Client: Which surface of the target, a Terrabacteria group 8-oxo-dGTP diphosphatase, does this minibinder cover?

The target sequence is MKCSSCCYLMENHRWLMLYRNRKPHDVNAGKWIGVGGKLEPGETMRQCALREIKEETGLLAEDLRYRGTVWFFYEGTEPEKIWLYTGEEFSGTLKDCDEGMLAWIPEEELSSLSLWEGDRIFLKKLMEQNSGIFSLELHYDRYGTLLGWKEREAEQE

The starting binder is SKKVDKAMKKLNKEAKKKLKEHEKKSLTTLIVIGLQTIFHTVLKFFGGDEKIMEQAEEVIMKEIKKSPTIKSNKEVKKFIKKVAKLVEKVLKAN

Structure prediction before any mutation:
Amino acid sequence: MKCSSCCYLMENHRWLMLYRNRKPHDVNAGKWIGVGGKLEPGETMRQCALREIKEETGLLAEDLRYRGTVWFFYEGTEPEKIWLYTGEEFSGTLKDCDEGMLAWIPEEELSSLSLWEGDRIFLKKLMEQNSGIFSLELHYDRYGTLLGWKEREAEQE
Amino acid sequence: SKKVDKAMKKLNKEAKKKLKEHEKKSLTTLIVIGLQTIFHTVLKFFGGDEKIMEQAEEVIMKEIKKSPTIKSNKEVKKFIKKVAKLVEKVLKAN
Repeated sequence: MKCSSCCYLMENHRWLMLYRNRKPHDVNAGKWIGVGGKLEPGETMRQCALREIKEETGLLAEDLRYRGTVWFFYEGTEPEKIWLYTGEEFSGTLKDCDEGMLAWIPEEELSSLSLWEGDRIFLKKLMEQNSGIFSLELHYDRYGTLLGWKEREAEQE
Repeated sequence: SKKVDKAMKKLNKEAKKKLKEHEKKSLTTLIVIGLQTIFHTVLKFFGGDEKIMEQAEEVIMKEIKKSPTIKSNKEVKKFIKKVAKLVEKVLKAN
């Protein structure tokens, strides 16, 4: 089971999104996602999220809000558990990202991006100003078609 | 080749249509929509050729990294047309 962070930084009703360059064996290639990456030995998932934000964007996030988990199942790949964060408090200047293209996208225009279909489900939840922590399970076939999804029992950070 | 000509005809038609449909969105989102349309059309016609897909994406990313100043829908259209022509060169070279 791969463990990863995914963070959506927000400012002035805009979300920082990352377009992933095409690479062999990267299921996210060609999709817009949040900033994040794989957990490294010796760090918490929150530390992972903060490190990935700095590495990919050059920004220093000061606090992150834990929003829940996504269990990502893609046929023919190792399953991935993703910890979701949002962040509104950060400093620094955005740098170029070697992993792809960073863009500040108006919140109401996120649906225009080439997104995973399952991401549309949880992005909608993230836009809702509820206090709930959630957990989703997403199942994709080998062609990237969403086969099904369900809510899981919410998990602590 | 005829395949490249057919692909470029569809690409330009779809890009023009999408930019018109979304003309009231932010300039950033319009640029993204235009670029996605170009890449999606190339994928439809040439998705089985990894070298072509890599070269097409490289062209797109190089133009983005030049950080052109774009301040109007007219300038978005010009930028998307420029990228489309560069992608056409990649397709014809293969």

Consultant: Mainly through its second and third helices, it covers strands bearing the target's Tyr19, Trp32 and Met101, nearby loops, and helical residues Glu109 and Ser112. All structures and changes in binding here are computed, not measured.

Client: What impact does I64H have on binding?

Consultant: Predicted binding strength increases greatly, making this mutant the best design so far. His64, on the binder's third helix, rests against the target's Met101, as isoleucine does. Contacts also appear elsewhere, with the target's Ser112, Tyr19 and Arg22. A flat ring may suit the methionine better than a branched chain.

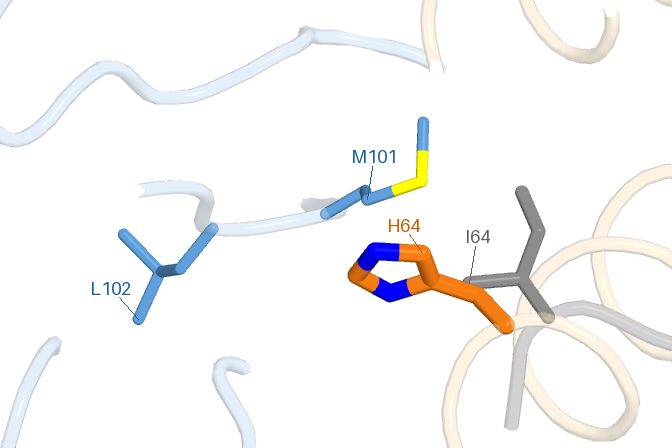
I64H beside the target's Met101 and Leu102, with the old side chain gray, the new one orange and target residues blue. In every panel, a dashed line is a polar contact in that particular model; the text follows the consensus of the predictions, so the two can differ.

Client: My colleague thinks adding H22A makes binding poorer. Is that true?

Consultant: No, predicted binding is comparable, and His22 stays. Alanine at this first-helix position gives up packing against the target's Ser112, and the binder's Lys25 loses its hydrogen bond to that serine. Both contacts seem dispensable.

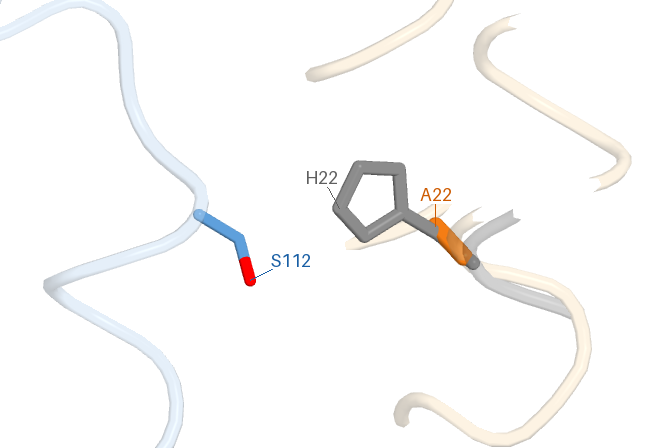
H22A beside the target's Ser112.

Client: Is T29Y with E50M an upgrade?

Consultant: No, it is a large predicted downgrade. The binder's Thr29, on the second helix, hydrogen-bonds to the target's Glu109, while its third-helix Glu50 lies against the target's Pro24. The mutant cannot be placed reliably, so its contacts are unknown. Tyrosine may be too bulky, but neither mutation can be blamed alone.

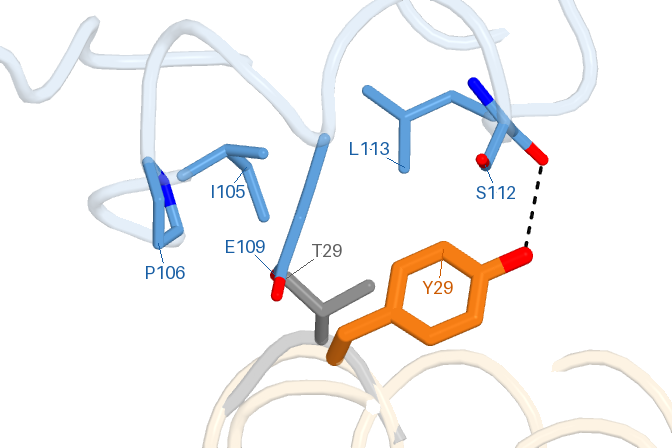
T29Y near the target's Ile105, Pro106 and Glu109.

Client: Would the binder hold on more firmly with H40K?

Consultant: No, about as firmly in the prediction. His40, on the second helix, hydrogen-bonds to the target's Tyr19, Ser114 and Gly30 backbone. Lysine keeps only the Ser114 bond and approaches the target's like-charged Lys31. The contacts don't explain why this is tolerated.

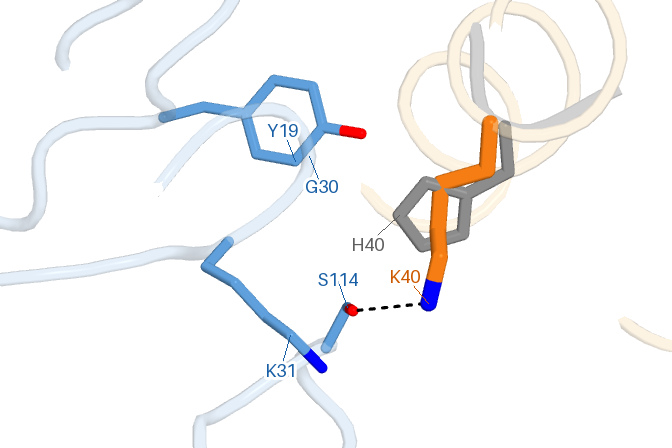
H40K among the target's Tyr19, Gly30, Lys31 and Ser114.

Client: Does H64M weaken or strengthen the association?

Consultant: It is predicted to weaken it greatly. Methionine still meets the target's Met101, but the binder's Leu35 loses touch with that residue, and other contacts come and go. As with isoleucine, a hydrophobic chain seems a poor substitute for the ring.

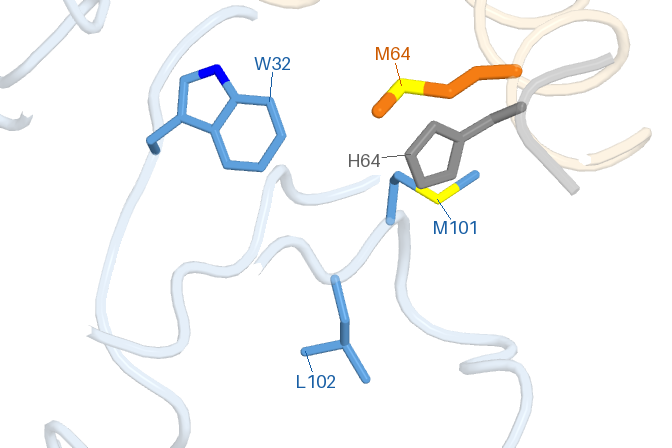
H64M near the target's Trp32, Met101 and Leu102.

Client: How does Q36K affect binding?

Consultant: Predicted binding strength falls sharply. Gln36, on the second helix, sits against the target's Tyr19 and hydrogen-bonds to its Trp32 and Ser114 backbone. No dependable arrangement emerges for the mutant. Lysine adds positive charge and its side chain cannot accept a hydrogen bond from tryptophan, either of which could matter.

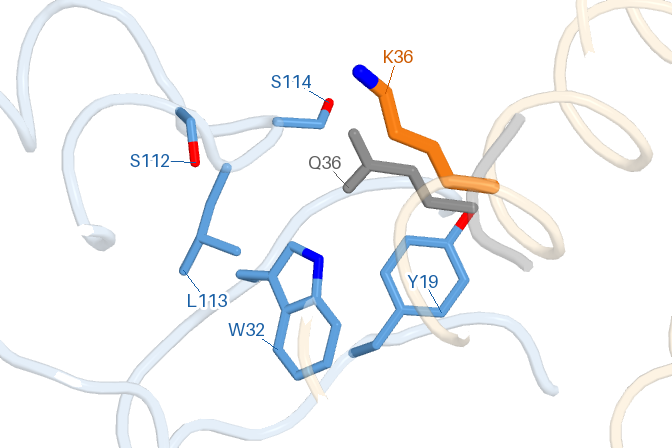
Q36K among the target's Tyr19, Trp32 and Ser114.

Client: Does the E57N mutant bind more poorly, as my colleague suspects?

Consultant: No, it is predicted to bind more strongly, so E57N joins I64H in the best design so far. On the third helix, Glu57 forms a salt bridge with the target's Arg22. Asparagine gives that up, stays against the target's Asn21 and hydrogen-bonds to its backbone. A shorter, neutral amide may fit this loop better.

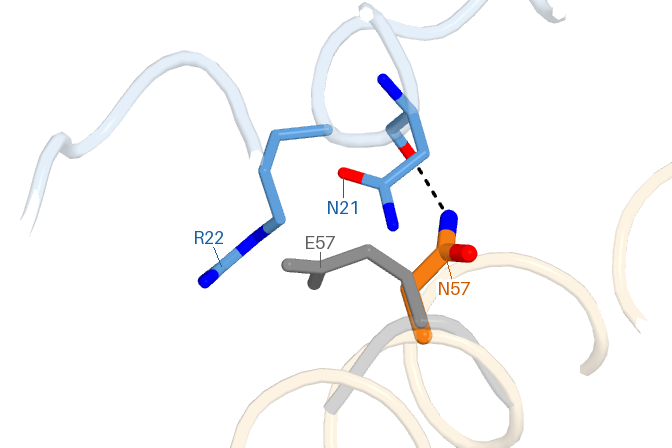
E57N beside the target's Asn21 and Arg22.

Client: Is Q36M an upgrade on that design?

Consultant: No, the prediction is a large downgrade. Methionine lies against the target's Tyr19 and Ser114 but loses glutamine's hydrogen bonds to Trp32 and the Ser114 backbone. Filling the space is apparently not enough.

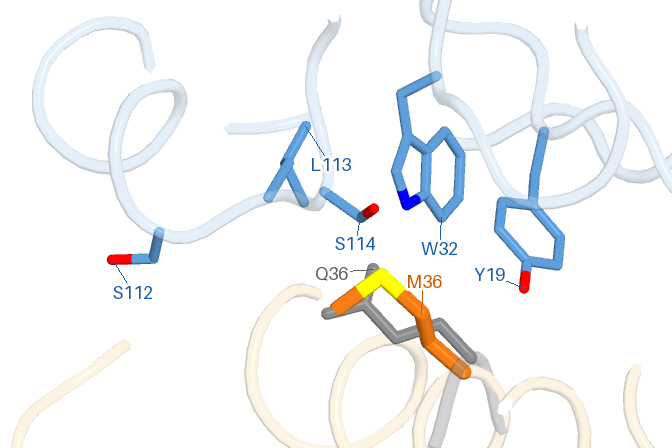
Q36M among the target's Tyr19, Trp32 and Ser114.

Client: Would F39L give a firmer hold?

Consultant: No, the modelled hold is less firm. Phe39, on the second helix, touches the target's Tyr19, Asn21 and Gly30. Leucine reaches only the first two, so it probably loses packing with nothing to compensate.

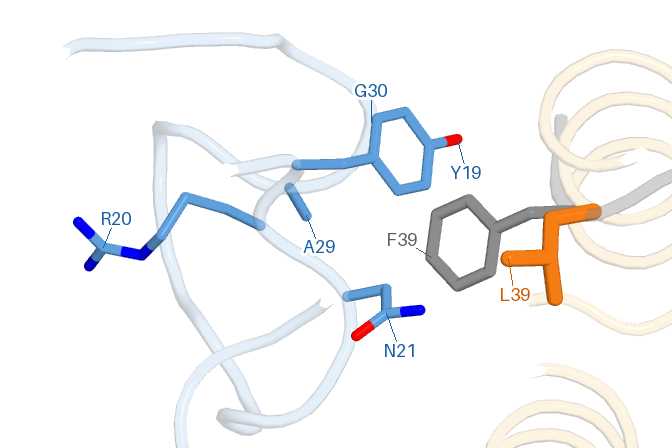
F39L near the target's Tyr19, Asn21 and Gly30.

Client: Does F39N weaken or strengthen the association?

Consultant: Neither, by prediction, so Phe39 stays. Asparagine loses the target's Asn21 and Gly30 but hydrogen-bonds to its Tyr19, while the binder's Ile60 gains contact with the target's Met101. That hydrogen bond, which leucine cannot offer, may offset the lost packing.

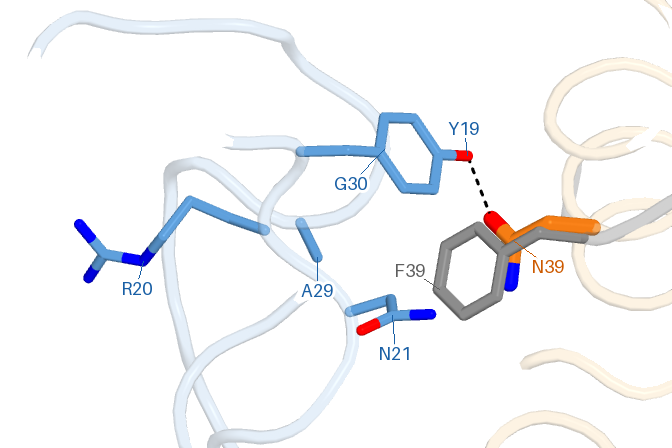
F39N near the target's Tyr19, Asn21 and Gly30.

Client: What is the impact of Q36E?

Consultant: Computed binding strength is essentially unaffected, and Gln36 stays. Like glutamine, glutamate rests on the target's Tyr19 and hydrogen-bonds to Trp32 and Ser114. Their shared shape and ability to accept hydrogen bonds probably set them apart from lysine and methionine.

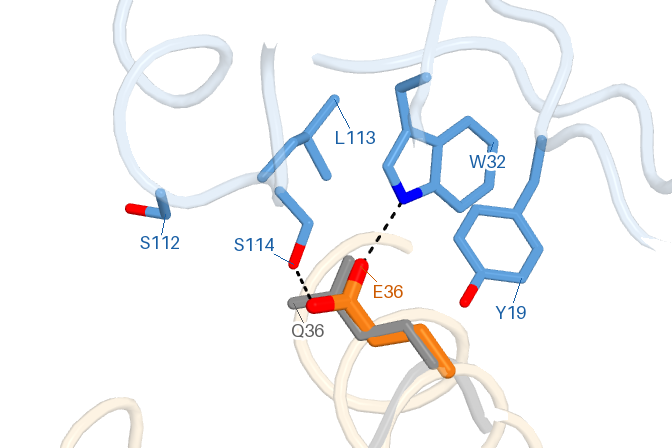
Q36E among the target's Tyr19, Trp32 and Ser114.

Client: My colleague expects poorer binding from E58K. What is your opinion?

Consultant: Predicted binding is comparable. Glu58, on the third helix, only grazes the target's Arg22, and lysine finds no lasting partner. Such a marginal role may explain why reversing the charge matters little.

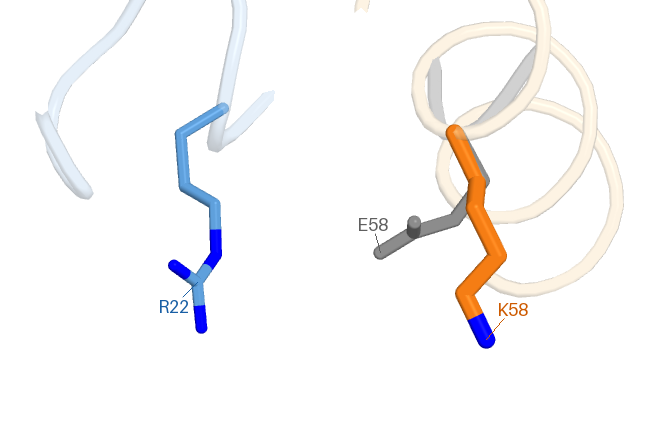
E58K beside the target's Arg22.

Client: Is F39H with L43M an upgrade?

Consultant: Yes, it is a predicted upgrade, and both second-helix mutations enter the best design so far. His39 loses phenylalanine's contact with the target's Gly30 but keeps Tyr19 and Asn21, adding a hydrogen bond to Tyr19. Met43 touches the target's Ala29, as leucine does. The binder's His40 also gains hydrogen bonds to the target's Tyr19 and Gly30 backbone. A polar ring may combine the merits of phenylalanine and asparagine, though neither mutation can be credited alone.

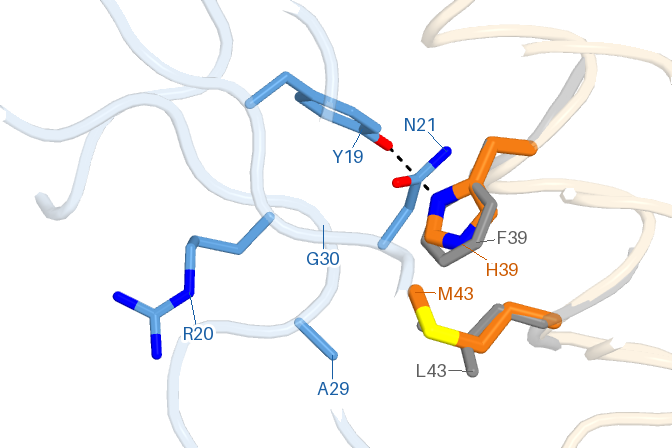
F39H and L43M near the target's Tyr19, Asn21 and Ala29.

Client: Would that binder hold on more firmly with V32F?

Consultant: No, it is expected to hold about as firmly. Val32, on the binder's second helix, lies against the target's Trp32. Phenylalanine also reaches the target's Met101 and Ala103, but a salt bridge now present between the binder's Glu58 and the target's Arg22 disappears. The gains and losses may cancel.

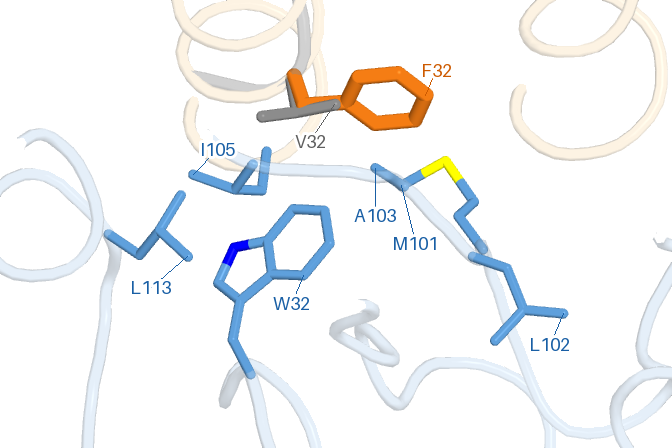
V32F among the target's Trp32, Met101 and Ala103.

Client: Does E50D with H64Y weaken or strengthen the association?

Consultant: The pair is predicted to do neither. The shorter Asp50 only brushes the target's His25, to which Glu50 hydrogen-bonds. Tyr64 stays against the target's Met101 and adds a hydrogen bond to its Leu102 backbone, while the binder's Lys65 loses a salt bridge with the target's Asp96. This fits a preference for a ring at position 64, though one mutation could mask the other.

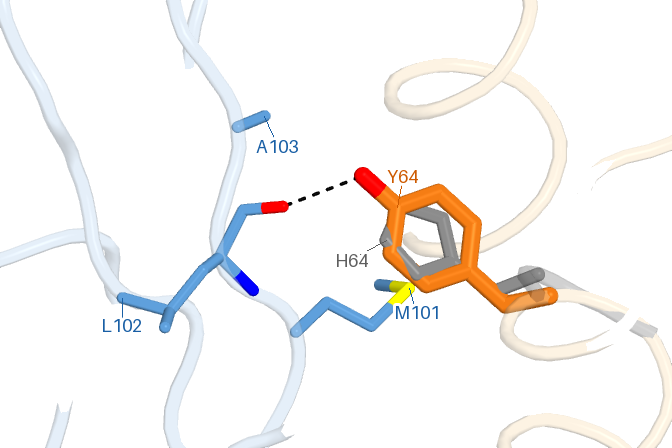
H64Y beside the target's Met101, Leu102 and Ala103.

Client: What does Q36I do to binding?

Consultant: Predicted binding strength decreases. Isoleucine touches the target's Tyr19 and Trp32 but makes neither of glutamine's hydrogen bonds, and the binder's His22, Met43 and Ile60 lose their packing. Again, this site seems to need polar bonds.

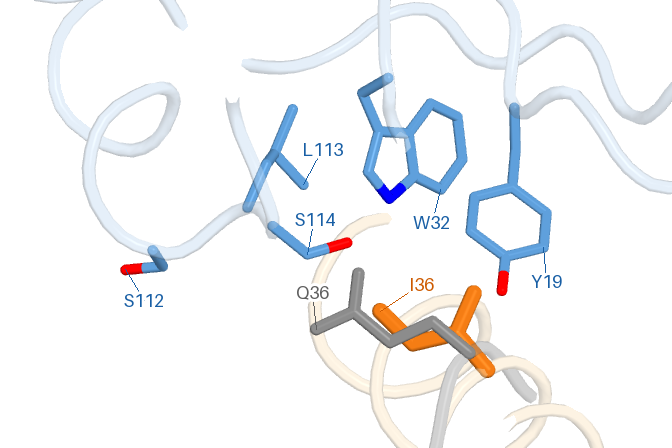
Q36I among the target's Tyr19, Trp32 and Ser114.

Client: Is my colleague right that the L35M mutant binds more poorly?

Consultant: No, modelled binding is comparable, so Leu35 stays. Both hydrophobic side chains reach from the second helix to the target's Met101, and seem interchangeable. Elsewhere, the binder's His64 gains a hydrogen bond to the target's Leu102 backbone, while Glu58 loses its salt bridge.

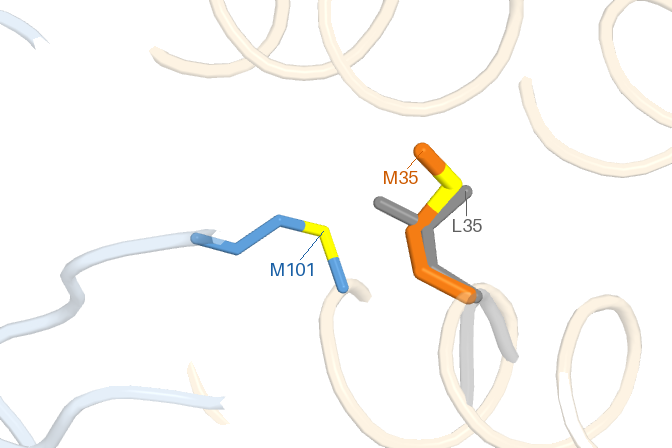
L35M beside the target's Met101.

Client: Which design is best overall?

Consultant: The one carrying F39H, L43M, E57N and I64H, which has a confidently modelled interface and is predicted to bind far better than the start.

Its sequence is SKKVDKAMKKLNKEAKKKLKEHEKKSLTTLIVIGLQTIHHTVMKFFGGDEKIMEQANEVIMKEHKKSPTIKSNKEVKKFIKKVAKLVEKVLKAN

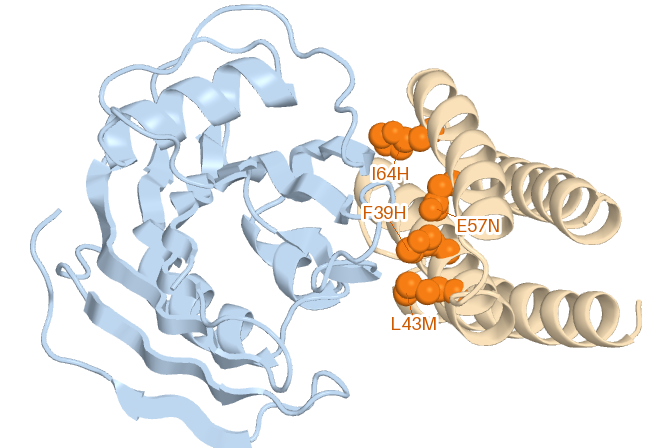
The whole final complex, with the target pale blue, the binder pale orange and side chains that differ from the start as orange spheres.

Client: So what does this target want from a binder?

Consultant: The predictions favor glutamine or glutamate at binder position 36, hydrogen-bonding to the target's Trp32 and Ser114, and histidine, or possibly tyrosine, at 64 against its Met101. They also favor asparagine at 57 for the target's Asn21 backbone, and histidine at 39 together with methionine at 43, over its Tyr19 and Ala29. Binder positions 22, 32, 35, 40 and 58 tolerate the substitutions discussed, without clear gain. The predictions argue against lysine, methionine or isoleucine at 36, isoleucine or methionine at 64, leucine at 39, and T29Y combined with E50M.